# Substitutions in an antibody Fv modelled against PTS lactose/cellobiose transporter subunit IIA

Target, PTS lactose/cellobiose transporter subunit IIA from Bacillales: MNYEETMMQLILHGGNARGAAYEALDKAEEYQFDEAEKLLQEAHEEFLKAHKFQTQLIQSQEEGTVPSFFMIHAQDHVMTAQAELQLIKRLIRQIRQIEKFEKRLEELEKKVGQNE

Starting Fv, numbered sequentially along each chain: VH: QVQLTESGPGLVAPSQSLSITCTVSGFFLEFYNVHWVRQPPGKGLEWLVVIHFDYIKLYNSALKSRLSISKDNSKSQVFLKMNSLQTDDTAMYYCARHSQPPYWGQGTTLTVSS VL: DIELTQSPATLSVTPGDSVSLSCRASQSVENNVHWYQQKSHESPRLLIKYPNQRSSGIPSRFSGSGSGTDFTLSINSVETEDFGMYFCQQFFASSLTFGGGTKLEIK

Here is the predicted structure of the unmutated complex.
Amino acid sequence: MNYEETMMQLILHGGNARGAAYEALDKAEEYQFDEAEKLLQEAHEEFLKAHKFQTQLIQSQEEGTVPSFFMIHAQDHVMTAQAELQLIKRLIRQIRQIEKFEKRLEELEKKVGQNE
Amino acid sequence: QVQLTESGPGLVAPSQSLSITCTVSGFFLEFYNVHWVRQPPGKGLEWLVVIHFDYIKLYNSALKSRLSISKDNSKSQVFLKMNSLQTDDTAMYYCARHSQPPYWGQGTTLTVSS
Amino acid sequence: DIELTQSPATLSVTPGDSVSLSCRASQSVENNVHWYQQKSHESPRLLIKYPNQRSSGIPSRFSGSGSGTDFTLSINSVETEDFGMYFCQQFFASSLTFGGGTKLEIK
């Protein structure tokens, strides 16, 4: 696979990974956790594909040569996408706790409303 | 809410150049890739170009010599230019944010006619 | 460029029928194919990610299969809102390409 083909795959799979991760967060904010989990799995799979193509770029580089600025910059974007995915997983965990607290609060409010 | 809106000249004579603008809202352009796709009347879709959020650009190989893409993150705009227009460049032109699912604009019509 | 050939070009059916739409690539694209729906006067809408993964909000009557060069979109029990154009799209090569489309119309 030549440089341009590898860059296209990195762009496509990186974009897919970020898109799925942020959509998973959107679904979780609506308490649609099953859909959010499916999107997180998809984001992870797309991230692995993007990382694989980035690794191919690094390994195809001749020893003793300095990587191009584009290659260094592309690697930074893959690494930041990894951090975003990890943070989104953490945020979704917290949103699940928020839903649990909301349900308990509603139950308590009903009990208090029954006592006039 | 994510929105993309294309705007262009509508009608252009053959051999001239086209400039179409995609104006986006609901997201920051510096974090997303944007594609251009066109559709001739009654025909299928043709991918034109992607601009990476960090300015890497990949073009449809058949059209590469006539296309250029740029953007202005501060104005939330992506610009498509096409040179040497011919009548078979008549089409609906869409911009789309790269995501799954992608968000598409409503398109703008370009007619190339003498 | 990788050429995608869709067949049939037009498919006339009655609501309730089940149909299959074909997409053939000129060379292997592995599983890097998407399916789009486009209703009249609308932008395309992603239906199936990769050969067989329904996009969010897509009804279960839509399904996909295939790999390599041959891909199929299936619609079980077509509904009136399903009429329109269907495109396959490959993202294996550095130039993305779409098929010519299949028009699903009422008989």

All structures and outcomes were computed, and none was measured by experiment.

## Mutant 1

Heavy H98->L / light L96->F was predicted to bind far worse than the starting baseline. Heavy H98, in CDR-H3, had hydrogen-bonded to target N16 and the L12 backbone, which a leucine side chain cannot do. Light L96, in CDR-L3, had rested against target L12. The mutant could not be placed reliably, leaving the cause uncertain.

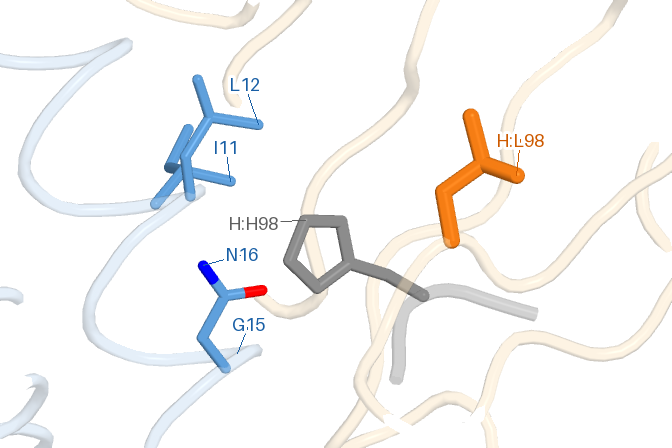
Heavy H98->L overlaid on the baseline pose near target L12 and N16, with the old side chain gray, the new orange and target residues blue. Here and below, any dashes link polar atoms that lie close in one sampled model; the text follows the consensus of the predictions, so the two can differ.

## Mutant 2

Heavy V50->L / P101->R came out behind in the prediction. Heavy V50, in CDR-H2, had packed against target M8, while heavy P101 only grazed target E23. Leucine may have crowded the methionine, but no dependable pose was available to show this.

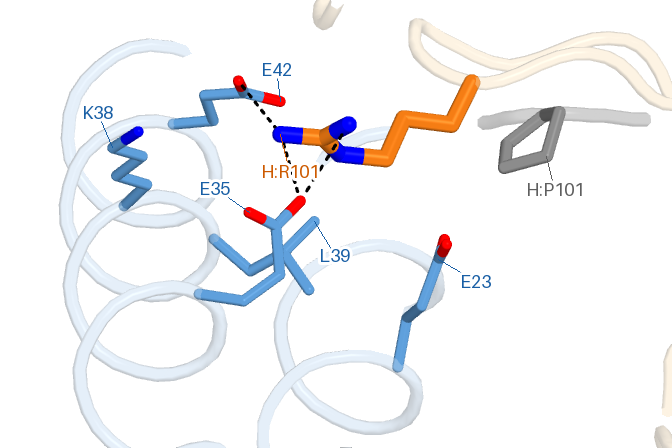
Heavy P101->R near target E23 and E42.

## Mutant 3

For heavy F53->W / light Y50->H, predicted binding was much worse. Heavy F53 had lain against target H77, and light Y50, in CDR-L2, had hydrogen-bonded to target H13, E46 and K49. The shorter histidine may not have reached these partners, although the mutant's placement was unresolved.

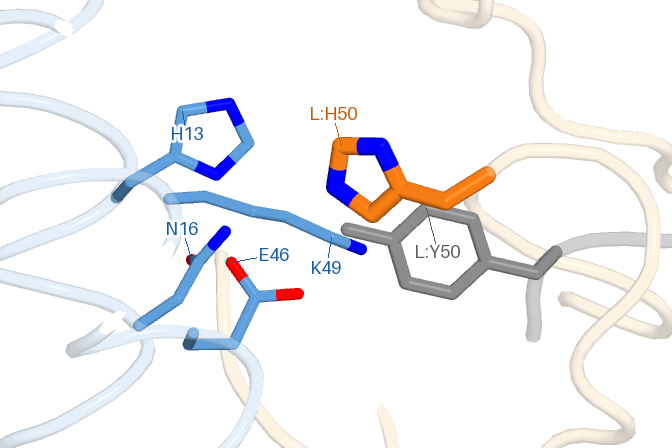
Light Y50->H near target H13, E46 and K49.

## Mutant 4

Heavy F31->P / light S56->H was predicted to bind worse. The backbone of heavy F31, in CDR-H1, had hydrogen-bonded to target R18, whereas light S56 was peripheral. Proline may have distorted the loop, but the new contacts could not be established.

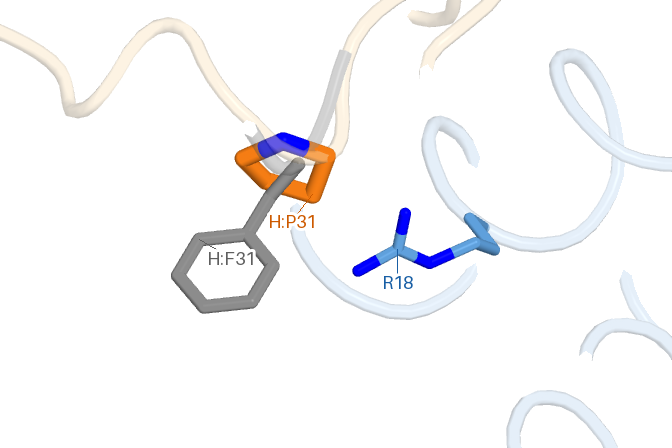
Heavy F31->P overlaid on the baseline pose beside target R18.

## Mutant 5

Heavy F31->Q / Y32->F came out ahead in the prediction and became the baseline. Heavy Q31 gave up the backbone bond to target R18 and lay against Y22. Heavy F32 settled on target G19, where the tyrosine had made no lasting contact. Glycine leaves a helix surface open to a flat ring, which may have helped offset the lost bond between heavy Q100 and target N16.

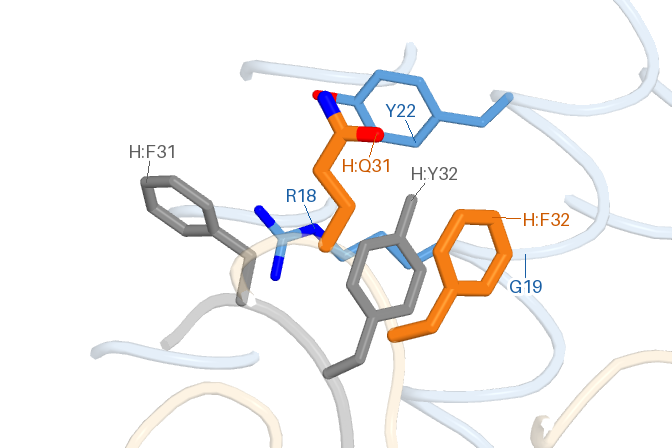
Heavy F31->Q / Y32->F near target R18, G19 and Y22.

## Mutant 6

Heavy R97->N / light Y50->P fell far behind the new baseline in the prediction. No reliable pose emerged. Asparagine lacks the charge for heavy R97's salt bridge with target E23, and proline lacks light Y50's hydrogen-bonding hydroxyl, so either loss could have mattered.

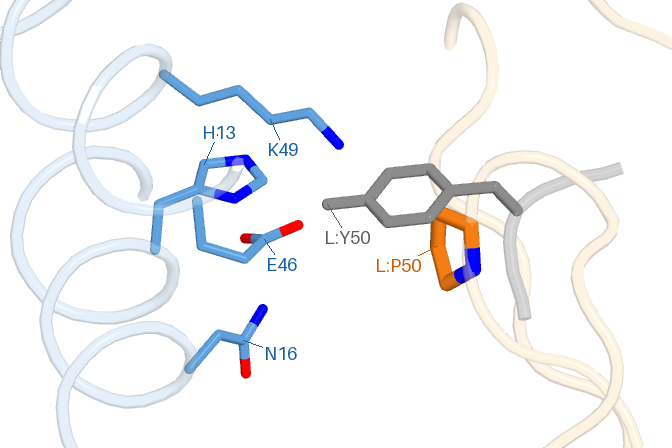
Light Y50->P near target H13, E46 and K49.

## Mutant 7

Heavy L58->N / Y103->F was predicted to bind much worse. Heavy L58, in CDR-H2, had covered target M8 and I11, while heavy Y103 only brushed target E23. An amide probably suited that hydrophobic patch poorly, though the mutant's pose remained uncertain.

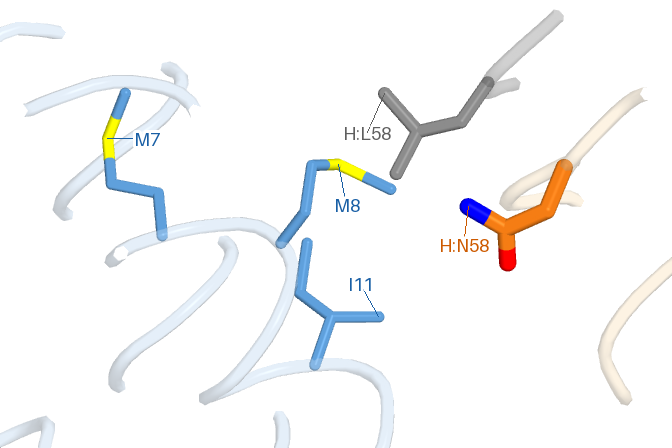
Heavy L58->N near target M7, M8 and I11.

## Mutant 8

With heavy Q31->H / F53->D / Q100->Y, predicted binding was far better, and all three substitutions were carried forward. Heavy Q100 had packed only on target N16, whereas the larger tyrosine also reached A20, E42 and E46 and hydrogen-bonded to E46. Heavy H31 kept target Y22, added R18 and formed a main-chain bond with G19. Heavy D53 lost the phenylalanine's packing on target R18. The wider reach at heavy 31 and 100 plausibly drove the gain, but neither was tested alone.

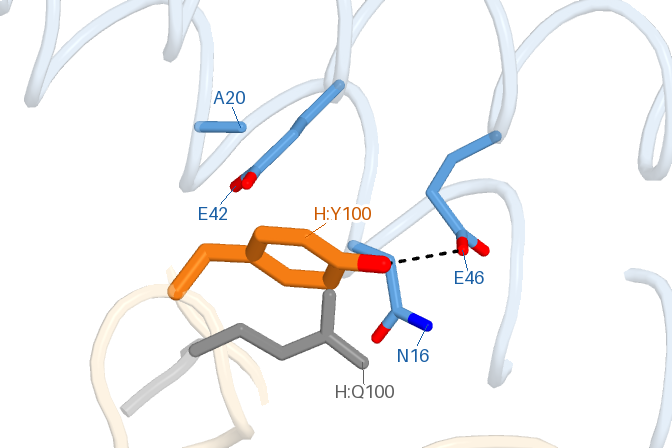
Heavy Q100->Y near target N16, A20, E42 and E46.

## Mutant 9

Heavy L58->I / light K49->P / L96->V came out behind in the prediction. Heavy I58 kept target M8 but exchanged I11 and F70 for L12. Light P49 lost the framework lysine's salt bridge to target E42, and light V96 lost the leucine's contact with target M8. Both charge pairing and hydrophobic coverage appeared to suffer.

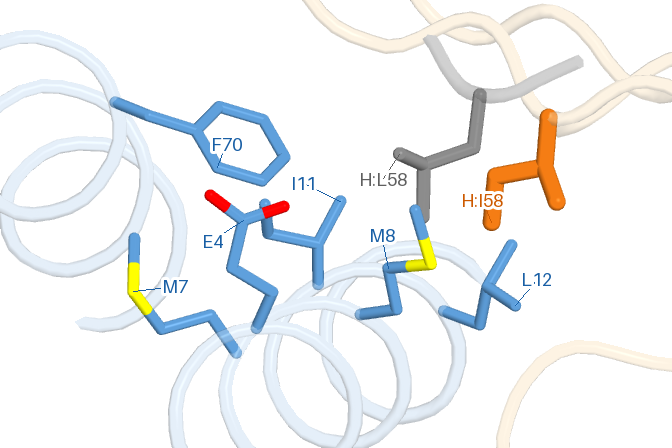
Heavy L58->I near target M8, I11, L12 and F70.

## Mutant 10

Heavy F32->E / light Y50->W was predicted to bind far worse, and the pose shifted. Heavy E32 lost the ring's packing on target G19 and E23, and may have been repelled by the latter. Light W50 still lay against target H13 and K49 but lost the bonds to H13 and E46, suggesting that aromatic bulk could not replace the hydroxyl.

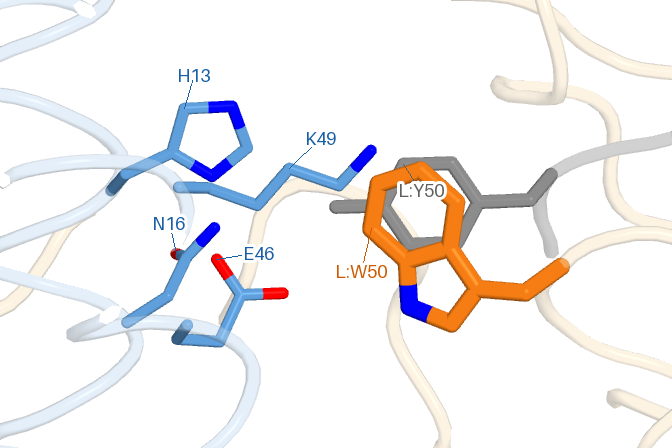
Light Y50->W near target H13, E46 and K49.

## Mutant 11

The prediction put light A93->I / L96->Q behind the baseline. Light I93 packed on target E5, which alanine had only grazed. Light Q96, however, left target M8 and scarcely reached L12, and heavy V50 also lost M8. A polar side chain probably fitted this nonpolar surface less well.

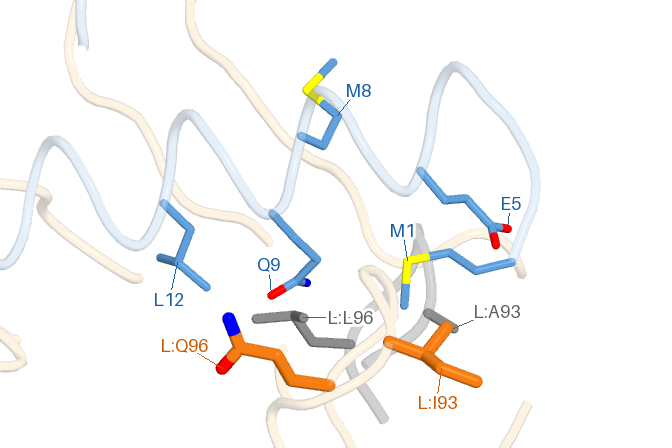
Light A93->I / L96->Q near target E5, M8 and L12.

## Mutant 12

Light F91->E / A93->S was predicted to bind better and became the baseline. Light E91 preserved the backbone bond to target Q9 and the packing on L12, while light S93, like alanine, made only marginal contact. Light N32 gained a hydrogen bond to target Q9, but the substituted residues' own contacts did not explain the improvement.

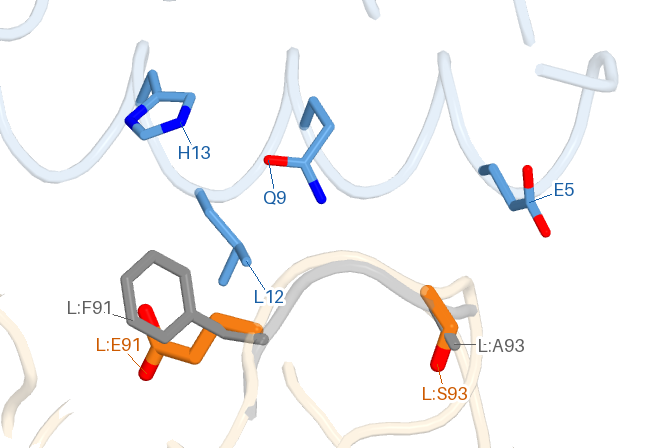
Light F91->E / A93->S near target E5, Q9 and L12.

## Mutant 13

Heavy I56->L / P101->F / light N32->F came out ahead in the prediction and was kept. Heavy L56, in CDR-H2, retained target I11, H73 and H77 and added F70 and A74. Light F32, in CDR-L1, traded the bond to target Q9 for packing on H13, K49 and F53. Heavy F101 made no persistent contact. Broader nonpolar packing probably outweighed the lost hydrogen bonds, which included that of heavy Y100 to target E46.

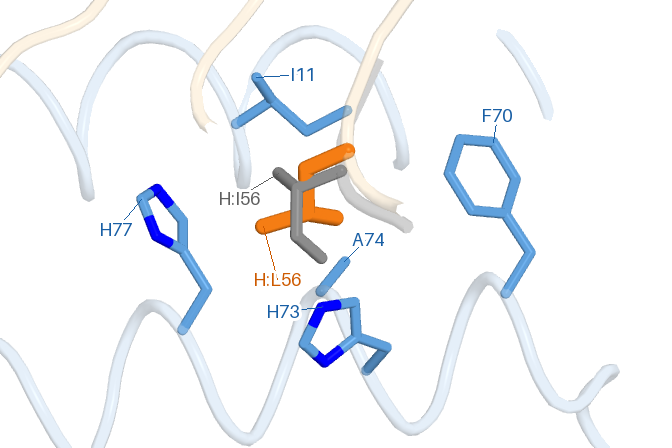
Heavy I56->L near target I11, F70, H73, A74 and H77.

## Mutant 14

Predicted binding was worse for heavy S99->T / light F92->Y / L96->S. Heavy T99 reproduced the serine's contacts with target L12 and N16. Light Y92 kept target M1 and Q9 but lost F53, and the small light S96 no longer reached target L12. The added polarity seemed to cost hydrophobic contact without supplying new bonds.

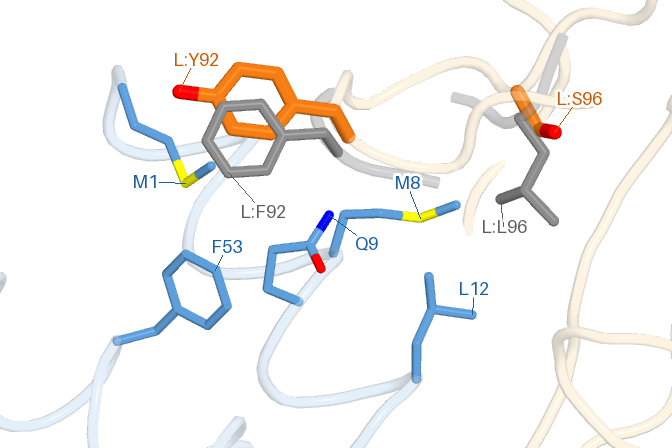
Light F92->Y / L96->S near target M1, L12 and F53.

## Mutant 15

Heavy N33->R / light Y50->N was predicted to bind much worse. Heavy N33, in CDR-H1, had hydrogen-bonded to the backbone of target I11 and L12, whereas the longer arginine bonded to N16 instead. Light N50 lost the tyrosine's bond to target E46 and its packing on K49. Side-chain length appeared mismatched at both sites.

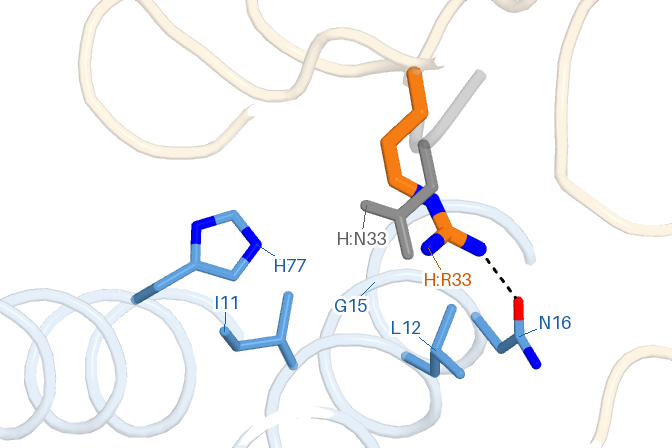
Heavy N33->R near target I11, L12, G15 and N16.

## Mutant 16

Heavy G26->P / N33->G / L56->F came out far behind in the prediction. Heavy 26 stayed marginal to target D26, while heavy G33 lost the asparagine's hold on the target backbone. Heavy F56 lay on target M8 and I11, abandoning F70, H73, A74 and H77. The ring may have been too bulky for the leucine's niche.

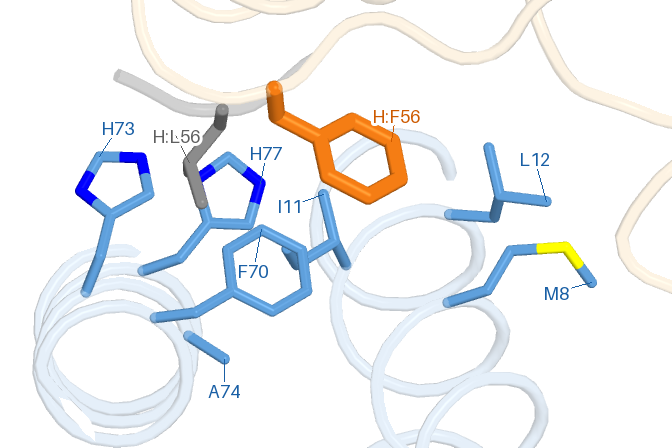
Heavy L56->F near target M8, I11, F70 and H77.

## Mutant 17

Heavy F32->Y / L58->T / H98->E came out about level in the prediction and was not adopted. Heavy Y32 stayed on target G19 and added hydrogen bonding at G19 and E23. Heavy T58 kept target M8 but lost I11 and F70, and heavy E98 packed on target N16 without the histidine's bonds to N16 and E23. Gains and losses may have cancelled.

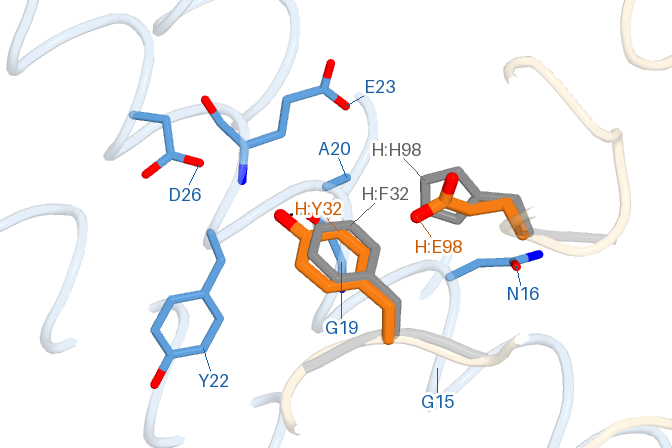
Heavy H98->E / F32->Y near target N16, G19 and E23.

## Final design and target preferences

Mutant 13 was the best design, with a confidently modelled interface, and was predicted to bind far better than the start. It carried heavy F31->H / Y32->F / F53->D / I56->L / Q100->Y / P101->F and light N32->F / F91->E / A93->S.

Final sequence: VH: QVQLTESGPGLVAPSQSLSITCTVSGFFLEHFNVHWVRQPPGKGLEWLVVIHDDYLKLYNSALKSRLSISKDNSKSQVFLKMNSLQTDDTAMYYCARHSYFPYWGQGTTLTVSS VL: DIELTQSPATLSVTPGDSVSLSCRASQSVENFVHWYQQKSHESPRLLIKYPNQRSSGIPSRFSGSGSGTDFTLSINSVETEDFGMYFCQQEFSSSLTFGGGTKLEIK

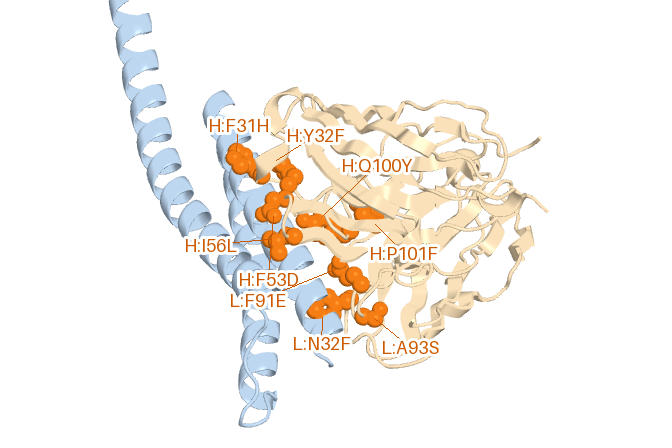
The final complex, with the target pale blue, the binder pale orange and side chains changed from the start as orange spheres.

Because substitutions always came in groups, preferences at single positions are inferences. The predictions favored leucines at heavy 56, heavy 58 and light 96 over the hydrophobic surface of target M8, I11, L12 and F70. They favored rings at heavy 31 and 32 along target R18 to E23, at heavy 100 by target N16 and E42, and at light 32 and 92 by target F53.

The favored polar anchors were heavy N33 on the target backbone, light Y50 on target E46, and the positive heavy R97 and light K49 opposite target E23 and E42. Light 91 bonded to target Q9 through its backbone and tolerated a very different side chain. The predictions argued against replacing light Y50, light L96 or heavy N33, since every mutant that did so fell behind, and against an acid at heavy 32 or a bulky ring at heavy 56.